The starting design was an antibody Fv, modelled against ferredoxin with its heavy chain mostly on the target's loops and its light chain on the neighboring helices.

Target sequence: MRIVLHERWKCIGCGACAAVAPDFWEMSDDGYADLKDCEREEVEEGVKETRKLKKEEEDENQNAADSCPAECIHVKDED

Starting design: VH: QVQLVQSGAEVKKPGASVKVSCKAFGYNFTRGPMHWVRQAPGQGLEWVGWIILRYGDTNYAQKFQGRVTMTRDTSISTAYMELSRLRSDDTAVYYCARQGPGSTAAAIWGQGTMVTVSS VL: DIQMTQSPSSVSASVGDRVTIACRASESVLVLLNWYQQRPGKAPQLLIYAADKLHSGVPSRFSGSGSGTDFTLTINSLQPEDFATYYCQQTYKTPYTFGGGTKLEIK

Backbone model:
């Protein structure tokens, strides 16, 4: 099962993910990116967002990951 | 009001170094990267690199790797670009430019710093 | 590096004309393509980001379109202040390369 993971504490607010994948990413009022329809967890470093991806959703989110200059978005296999 | 103010023009000899400063006003300095872009006289725009102001991480275009160093001092909201081993073809206006919140592009530009390299 | 090719390199036009400027990337940049205007002796100013999103304060006669490798900036009903040089820039992968520019001159 593939997921997308967002290390929100690393986000710099560039907006690339929201531009590339607007069905999955949006800019918050605080100026950082939010992952839509995700599970949100407070971890030691900050907020972690995760969302399970269908096969057809993987490429769009990989594009968001590839365009993130802070490398805060990861498309990977679920543990 | 959001503004980037750069240091003044510099005249340098080949082999010297130059350090250009860029002070930010009216904005959360550490939000988003600071870009450096140069423009040789009569030529187009050339991306030099960026610095992630929050963390200090940098990314330089390959042609500048080993000669450019980008730094910042968050206590005075100032970014710096130092270019070493100057050559005559480094003569250009050097701009700092800041990415706006939620924008994929540089929304705010400094006024430019002319660096002239001549013997 | 991703090469950005602008065409034409210059264009002459009259006030009121409609002008289109093309930008082609050597590989897909998705929608991460920006347009800047530069007046003589001035710093560049942002017009369009993310291919088609108008920067705050930019007149609606400017529009952008495209995705992947082919992008267009359109200026409808040229005004005297629009005579400048225009640059595209991709921000998909570093180095964030610019096109060579298009100089828009008064006829």
């Amino acid at each position: 099962m593939r997921i997308v993971l967002h290390e929100r504490w690393k986000c710099i607010g560039c907006g690339a993910c929201a531009a590339v994948a607007p069905d999955f990413w949006e800019m918050s009022d605080d100026g950082y990116a939010d992952l839509k329809d995700c599970e949100r967890e407070e971890v030691e470093e900050g907020v972690k967002e995760t969302r399970k991806l269908k096969k057809e959703e993987e490429d769009e989110n990989q594009n968001a990951a590839d365009s993130c200059p802070a490398e805060c978005i990861h498309v990977k296999d679920e543990d | 009001q959001v503004q980037l103010v750069q240091s003044g023009a510099e005249v340098k000899k080949p082999g010297a170094s130059v350090k250009v400063s860029c002070k930010a006003f009216g904005y959360n300095f550490t939000r988003g990267p600071m870009h450096w872009v140069r423009q040789a006289p009569g030529q187009g725009l050339e991306w030099v690199g960026w610095i992630i102001l929050r963390y200090g991480d940098t990314n330089y275009a390959q042609k500048f790797q080993g000669r450019v160093t980008m730094t910042r001092d968050t206590s005075i909201s100032t970014a710096y670009m130092e270019l070493s081993r100057l050559r005559s073809d480094d003569t250009a206006v050097y701009y700092c430019a800041r990415q706006g919140p939620g924008s994929t592009a540089a929304a705010i530009w400094g006024q430019g710093t002319m660096v002239t390299v001549s013997s | 590096d991703i090469q950005m090719t602008q065409s034409p390199s210059s264009v002459s036009a009259s006030v009121g004309d409609r002008v289109t400027i093309a930008c082609r990337a050597s590989e897909s940049v998705l929608v991460l393509l920006n347009w800047y205007q530069q007046r003589p002796g001035k710093a560049p100013q942002l017009l369009i980001y993310a291919a088609d999103k108008l920067h705050s304060g930019v007149p609606s006669r400017f529009s952008g379109s495209g995705s992947g490798t082919d992008f267009t900036l359109t200026i409808n009903s040229l005004q005297p202040e629009d005579f400048a040089t225009y640059y595209c820039q991709q921000t998909y992968k570093t180095p964030y390369t610019f096109g060579g520019g298009t100089k828009l001159e008064i006829k």

Residues are numbered sequentially along each chain, not by an antibody scheme. Heavy P33 and I52 lay against target I12, while heavy R31, Y55, Q99 and G102 made hydrogen bonds to the target backbone. Light L30, V31 and L32 covered a hydrophobic patch around target V20, and light Y92 rested on target D66 and S67. All structures and changes in binding described here were predicted, and none was measured. Each trial was compared with the parent sequence, the best design up to that point.

## Trial 1

Heavy P101R with light L32V scored far below the parent sequence. Light L32 had covered target A16 and V20, and heavy P101 had grazed target G13. The variant could not be placed reliably, so any explanation is tentative: valine may have been too short for the patch, or losing proline may have loosened CDR-H3.

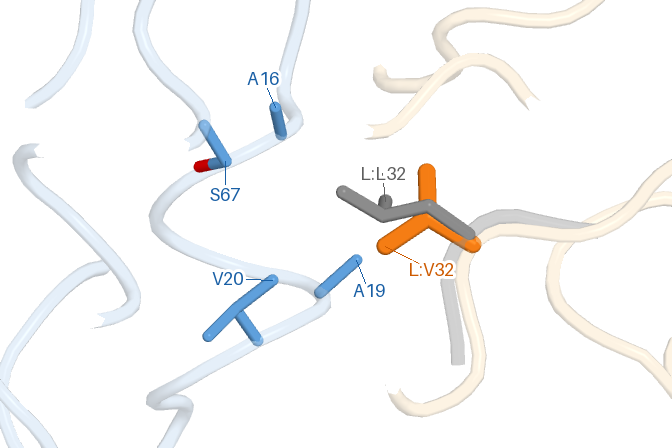
Light L32V beside target A16, A19, V20 and S67, with the old side chain in gray, the new one in orange and the target in blue. Dashes in these pictures mark polar contacts in a single prediction; the text counts only contacts that most of the models share.

## Trial 2

Heavy I52R and T104Q were together predicted to be deleterious. Heavy I52 had met target I12, and heavy T104 had skimmed the stretch around target G15. No dependable model of the new complex emerged, but a charged arginine was plausibly a poor partner for the target's nonpolar isoleucine.

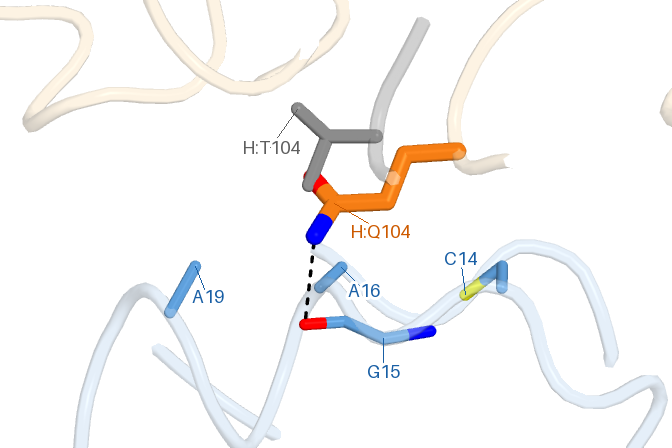
Heavy T104Q near target C14, G15, A16 and A19.

## Trial 3

Heavy R31N plus light L30I was predicted to be neutral, and neither mutation was kept. Light I30 sat against target V20 and N63 just as leucine had. The shorter heavy N31 lost arginine's hydrogen bond to the backbone of target D30, which suggested that this bond contributed little.

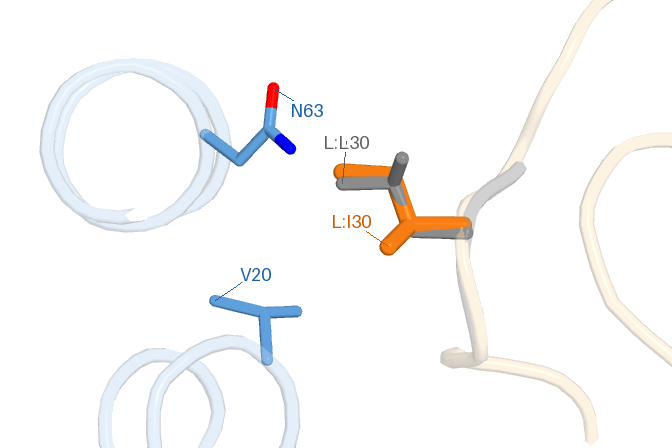
Light L30I with target V20 and N63.

## Trial 4

With heavy I52K and light Y92R, the modelled interaction got weaker. The old side chains had leaned on target I12 and on target D66 and S67, respectively, and the new arrangement was uncertain. An arginine near an aspartate might look attractive, but any benefit was apparently outweighed by losing the aromatic ring or by again putting a charge beside target I12.

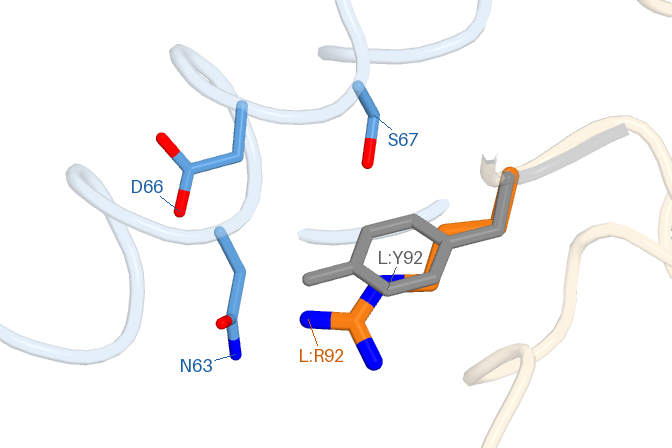
Light Y92R beside target N63, D66 and S67.

## Trial 5

The predicted effect of heavy W50G with light Y96M was strongly negative. Both aromatic residues had only brushed target P69, so direct contact hardly explained the size of the loss. The variant's position was unresolved; perhaps these rings had supported the shape of the binding site where the two chains meet.

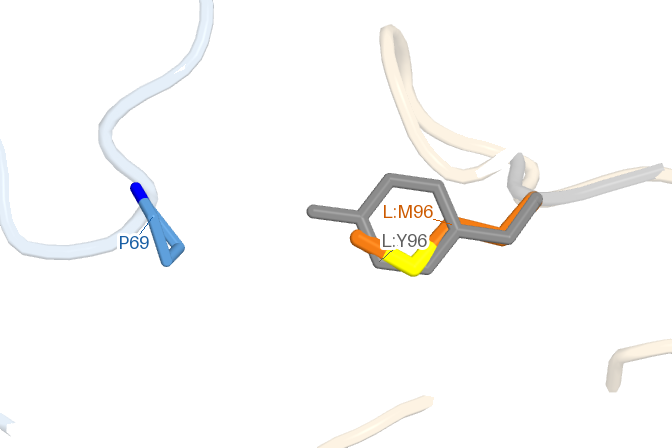
Light Y96M near target P69, with the variant laid onto the pose of the parent sequence.

## Trial 6

Combining heavy G102T with light L32F made the modelled interaction much weaker. Heavy G102 had formed a backbone hydrogen bond with target G13, possibly in a conformation that threonine adopts less easily. Phenylalanine may also have crowded target A16 and V20, where leucine had fitted. There was no trustworthy structure against which to check either idea.

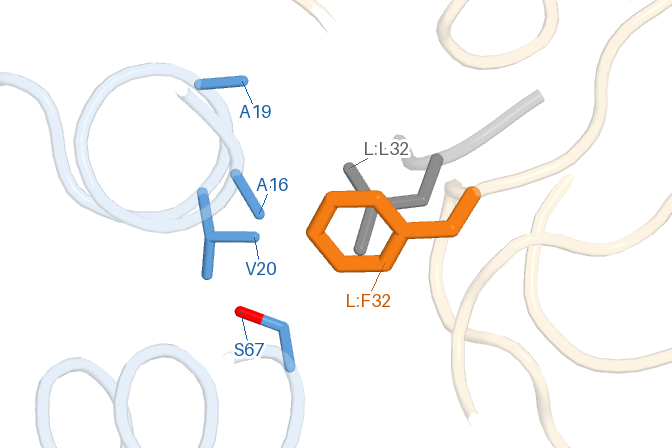
Light L32F with target A16, A19, V20 and S67.

## Trial 7

Light V31F and L32N together scored far below the parent sequence. The original pair had covered target A16, A19 and V20. Although the new contacts could not be established, a bulky ring and a polar amide probably matched these small nonpolar side chains poorly.

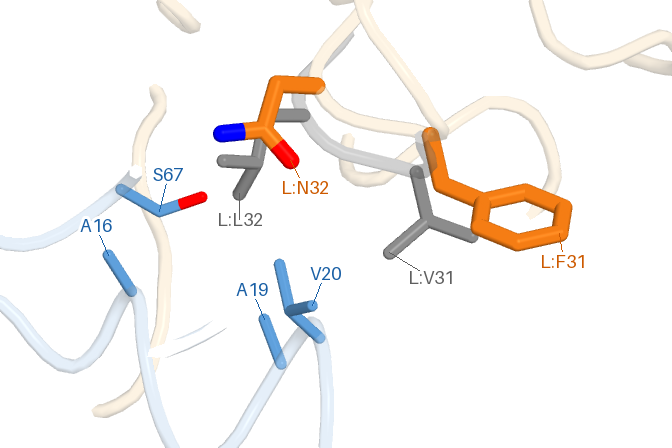
Light V31F and L32N near target A16, A19, V20 and S67.

## Trial 8

Heavy T104F paired with light L32M was predicted to be strongly deleterious. The model settled on no clear placement. Phenylalanine may have lacked room near target G15, which threonine had only skimmed. Methionine kept light position 32 hydrophobic, but may not have reproduced leucine's branched fit on target A16 and V20.

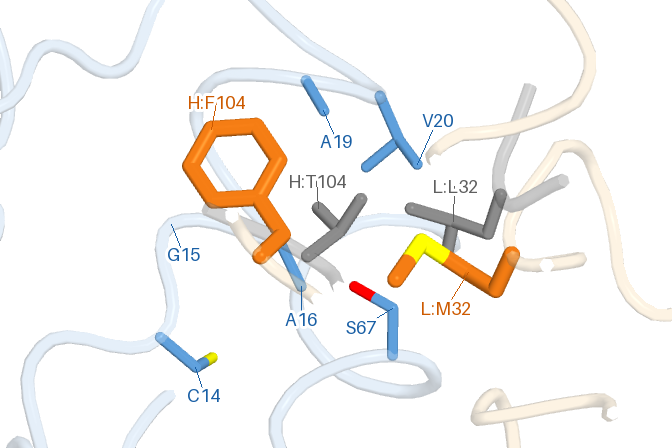
Heavy T104F and light L32M with target C14, G15, A16, A19, V20 and S67.

## Trial 9

Heavy P33M with light Y92W scored far above the parent sequence, and both mutations were carried forward. Where proline had touched target I12, the longer heavy M33 reached target P69. Light W92 kept tyrosine's contacts with target D66 and S67 and extended to N63. Elsewhere, heavy R31 gained contact with target Y32 and heavy I52 with target A70, while the hydrogen bond from heavy Q99 moved from target C14 to G13. The larger side chains probably filled the interface better, though their contributions could not be separated.

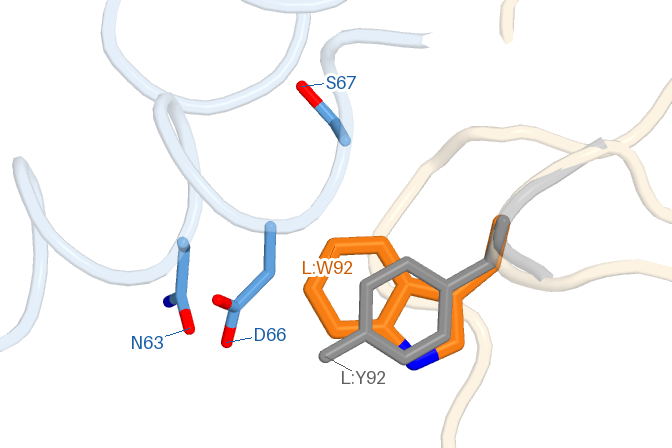
Light Y92W beside target N63, D66 and S67.

## Trial 10

Light L32S and W92Q had a strongly negative predicted effect. Light S32 left target A16 and scarcely reached V20. Light Q92 made a hydrogen bond to target S67 but gave up tryptophan's broad packing, and heavy W50 lost its contact with target P69. The new polar bond seemed a poor exchange for so much buried surface.

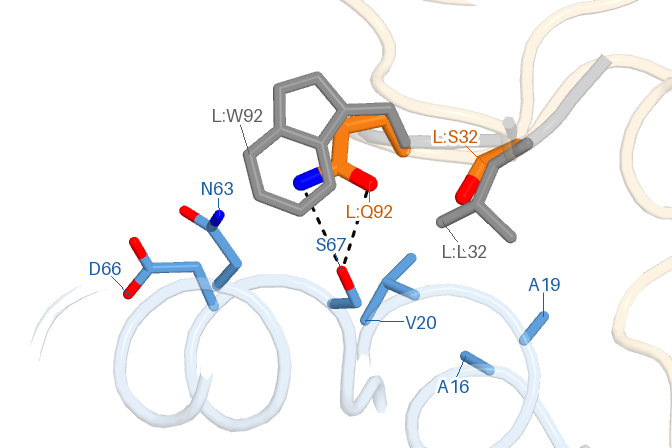
Light L32S and W92Q with target A16, A19, V20, N63, D66 and S67.

## Trial 11

Heavy S103G with light A50V scored about level with the parent sequence, which was retained. Light V50 pressed against target A19, which alanine had only grazed, and heavy G103 kept the backbone hydrogen bond to target C14, which needs no side chain. Neighboring CDR-H3 hydrogen bonds shifted or disappeared, so gains and losses may have cancelled.

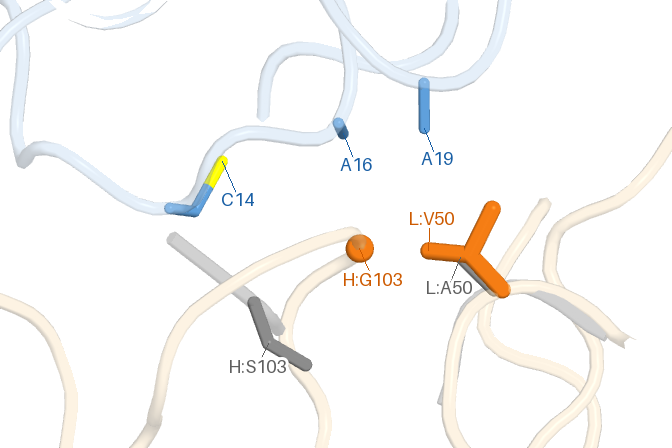
Heavy S103G and light A50V near target C14, A16 and A19.

## Trial 12

After heavy M33P and light V29I, the modelled interaction got much weaker. The restored proline touched target I12 instead of P69, and heavy W50, I52 and T104 lost packing with target P69, A70 and C14, respectively. Light position 29 made no lasting target contact in either form. That pointed toward the loss of methionine, although an indirect effect on CDR-L1 remained possible.

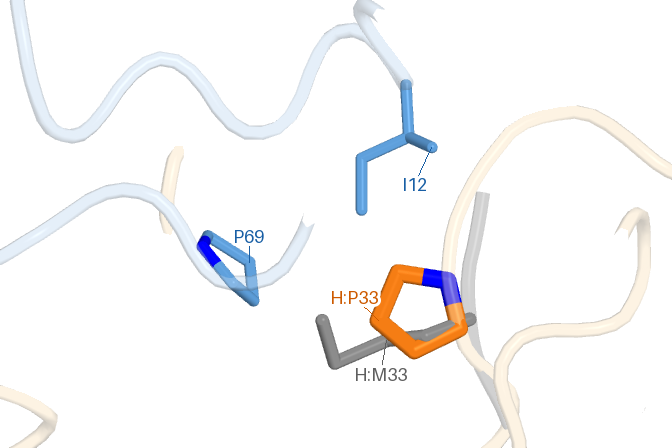
Heavy M33P with target I12 and P69.

## Trial 13

Light V31I plus Y96K was predicted to be deleterious. Light I31 kept target A19 but lost V20, and light K96 lost tyrosine's faint contact with target P69. Heavy P101 and T104 gained contacts, while heavy I52 and Q99 lost some. Poorer coverage of the helix, or the missing aromatic ring between the chains, may have been responsible.

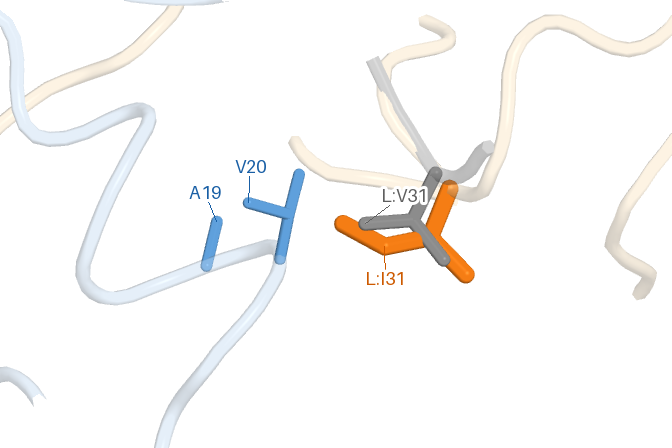
Light V31I beside target A19 and V20.

## Trial 14

The variant carrying light L30M and L32N scored far below the parent sequence. The leucines had flanked target V20, also reaching target N63 and A16, and their replacements could not be located with confidence. Every replacement of light L32 had accompanied a large loss, suggesting a close fit for leucine, though none was made alone.

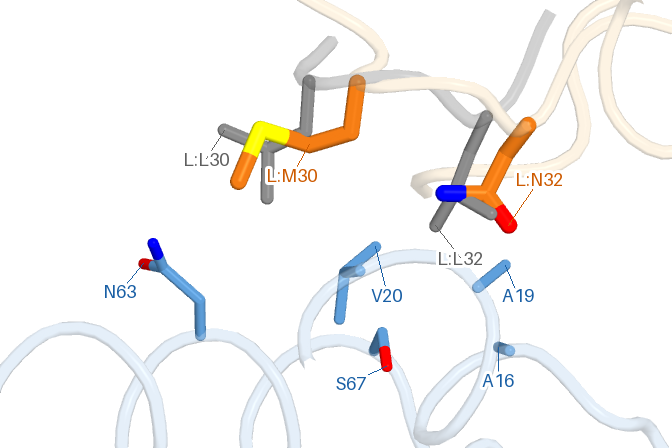
Light L30M and L32N near target A16, A19, V20, N63 and S67.

## Trial 15

Heavy Q99D and T104N left the modelled interaction essentially unchanged and were not kept. Heavy N104 preserved threonine's packing and backbone hydrogen bond with target C14. The shorter heavy D99 lost its hydrogen bond to target G13, as did heavy G102, but a new backbone bond between heavy G32 and target I12 may have compensated.

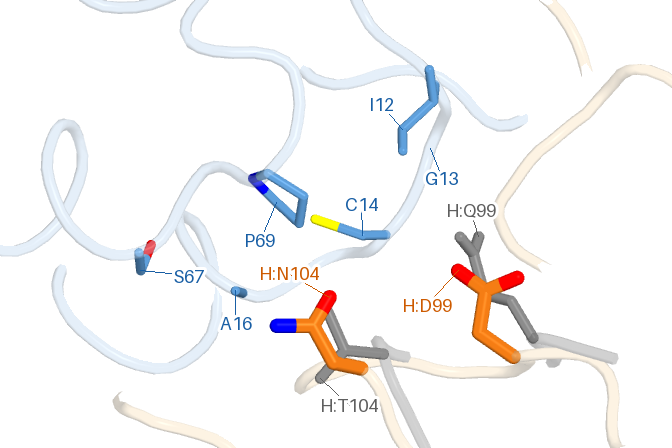
Heavy Q99D and T104N with target I12, G13, C14, A16, S67 and P69.

## Trial 16

Heavy G100L with A105G was predicted to be beneficial, and this variant became the parent sequence. Neither original residue had consistently touched the target; afterward, heavy L100 just brushed target G13 and heavy G105 stayed clear. Heavy P101 gained packing with target G13, heavy I52 shifted from target A70 to P69, and heavy Q99 moved its hydrogen bond back to target C14 while losing packing there. Direct contacts did not explain the gain, which may have come from reshaping CDR-H3.

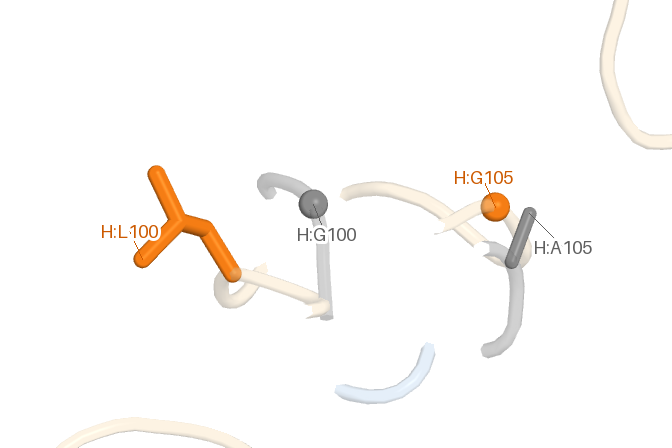
Heavy G100L and A105G, with no target residue close enough to be drawn.

## Trial 17

The predicted effect of heavy R54P with S103V was positive, and both mutations were kept. Heavy R54 had made hydrogen bonds to the backbone of target K10 and C11, whereas proline merely grazed target I12. Heavy V103, like serine, lay at the edge of target C14, and heavy P101 lost its packing with target G13. These contacts did not account for the improvement. Proline and valine both restrict the backbone, so they may have steadied their loops.

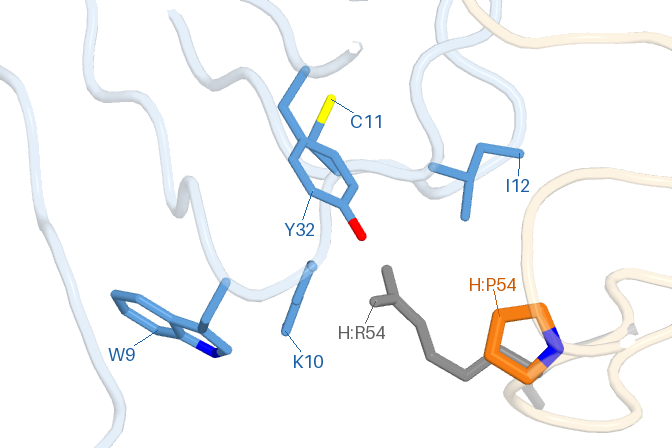
Heavy R54P near target W9, K10, C11, I12 and Y32.

## The final design

The variant from trial 17 was the best overall and scored far above the starting design. It carried heavy P33M, R54P, G100L, S103V and A105G, together with light Y92W.

Final design: VH: QVQLVQSGAEVKKPGASVKVSCKAFGYNFTRGMMHWVRQAPGQGLEWVGWIILPYGDTNYAQKFQGRVTMTRDTSISTAYMELSRLRSDDTAVYYCARQLPGVTGAAIWGQGTMVTVSS VL: DIQMTQSPSSVSASVGDRVTIACRASESVLVLLNWYQQRPGKAPQLLIYAADKLHSGVPSRFSGSGSGTDFTLTINSLQPEDFATYYCQQTWKTPYTFGGGTKLEIK

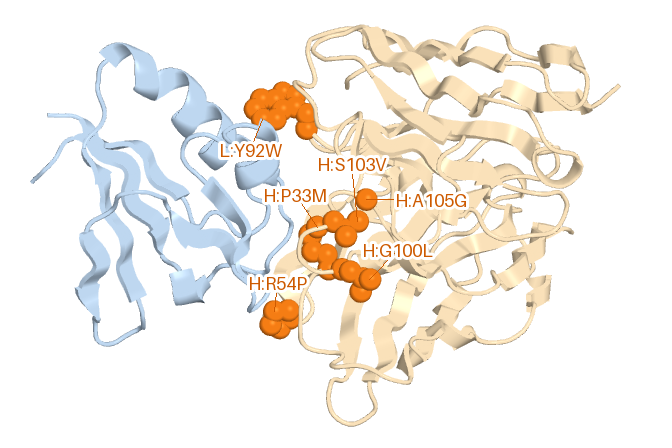
The whole final complex, with the target in pale blue, the binder in pale orange and the side chains that differ from the start as orange spheres.

On the target's helices, the predictions favored closely fitted nonpolar side chains: leucine at light 32 and valine at light 31 over target A16, A19 and V20, leucine or isoleucine at light 30, and tryptophan at light 92 across target N63, D66 and S67. Around target I12 and P69, they favored a hydrophobic group made of heavy M33, W50 and I52.

Heavy R31, Y55, Q99 and G102 supplied hydrogen bonds to the target backbone, although variants with shorter polar residues at heavy 31 or 99 were predicted to be neutral. Heavy P54, L100, V103 and G105 were favored despite little direct contact, perhaps for their influence on loop shape.

The predictions argued against a positive charge at heavy 52, any of the tested replacements for light L32, a return to proline at heavy 33, and the removal of aromatic rings at heavy 50, light 92 or light 96. Changes at heavy P101 and G102 also fared badly, but only ever appeared alongside a light L32 mutation. Because all mutations came in pairs, each preference remained an inference, best supported where several trials agreed.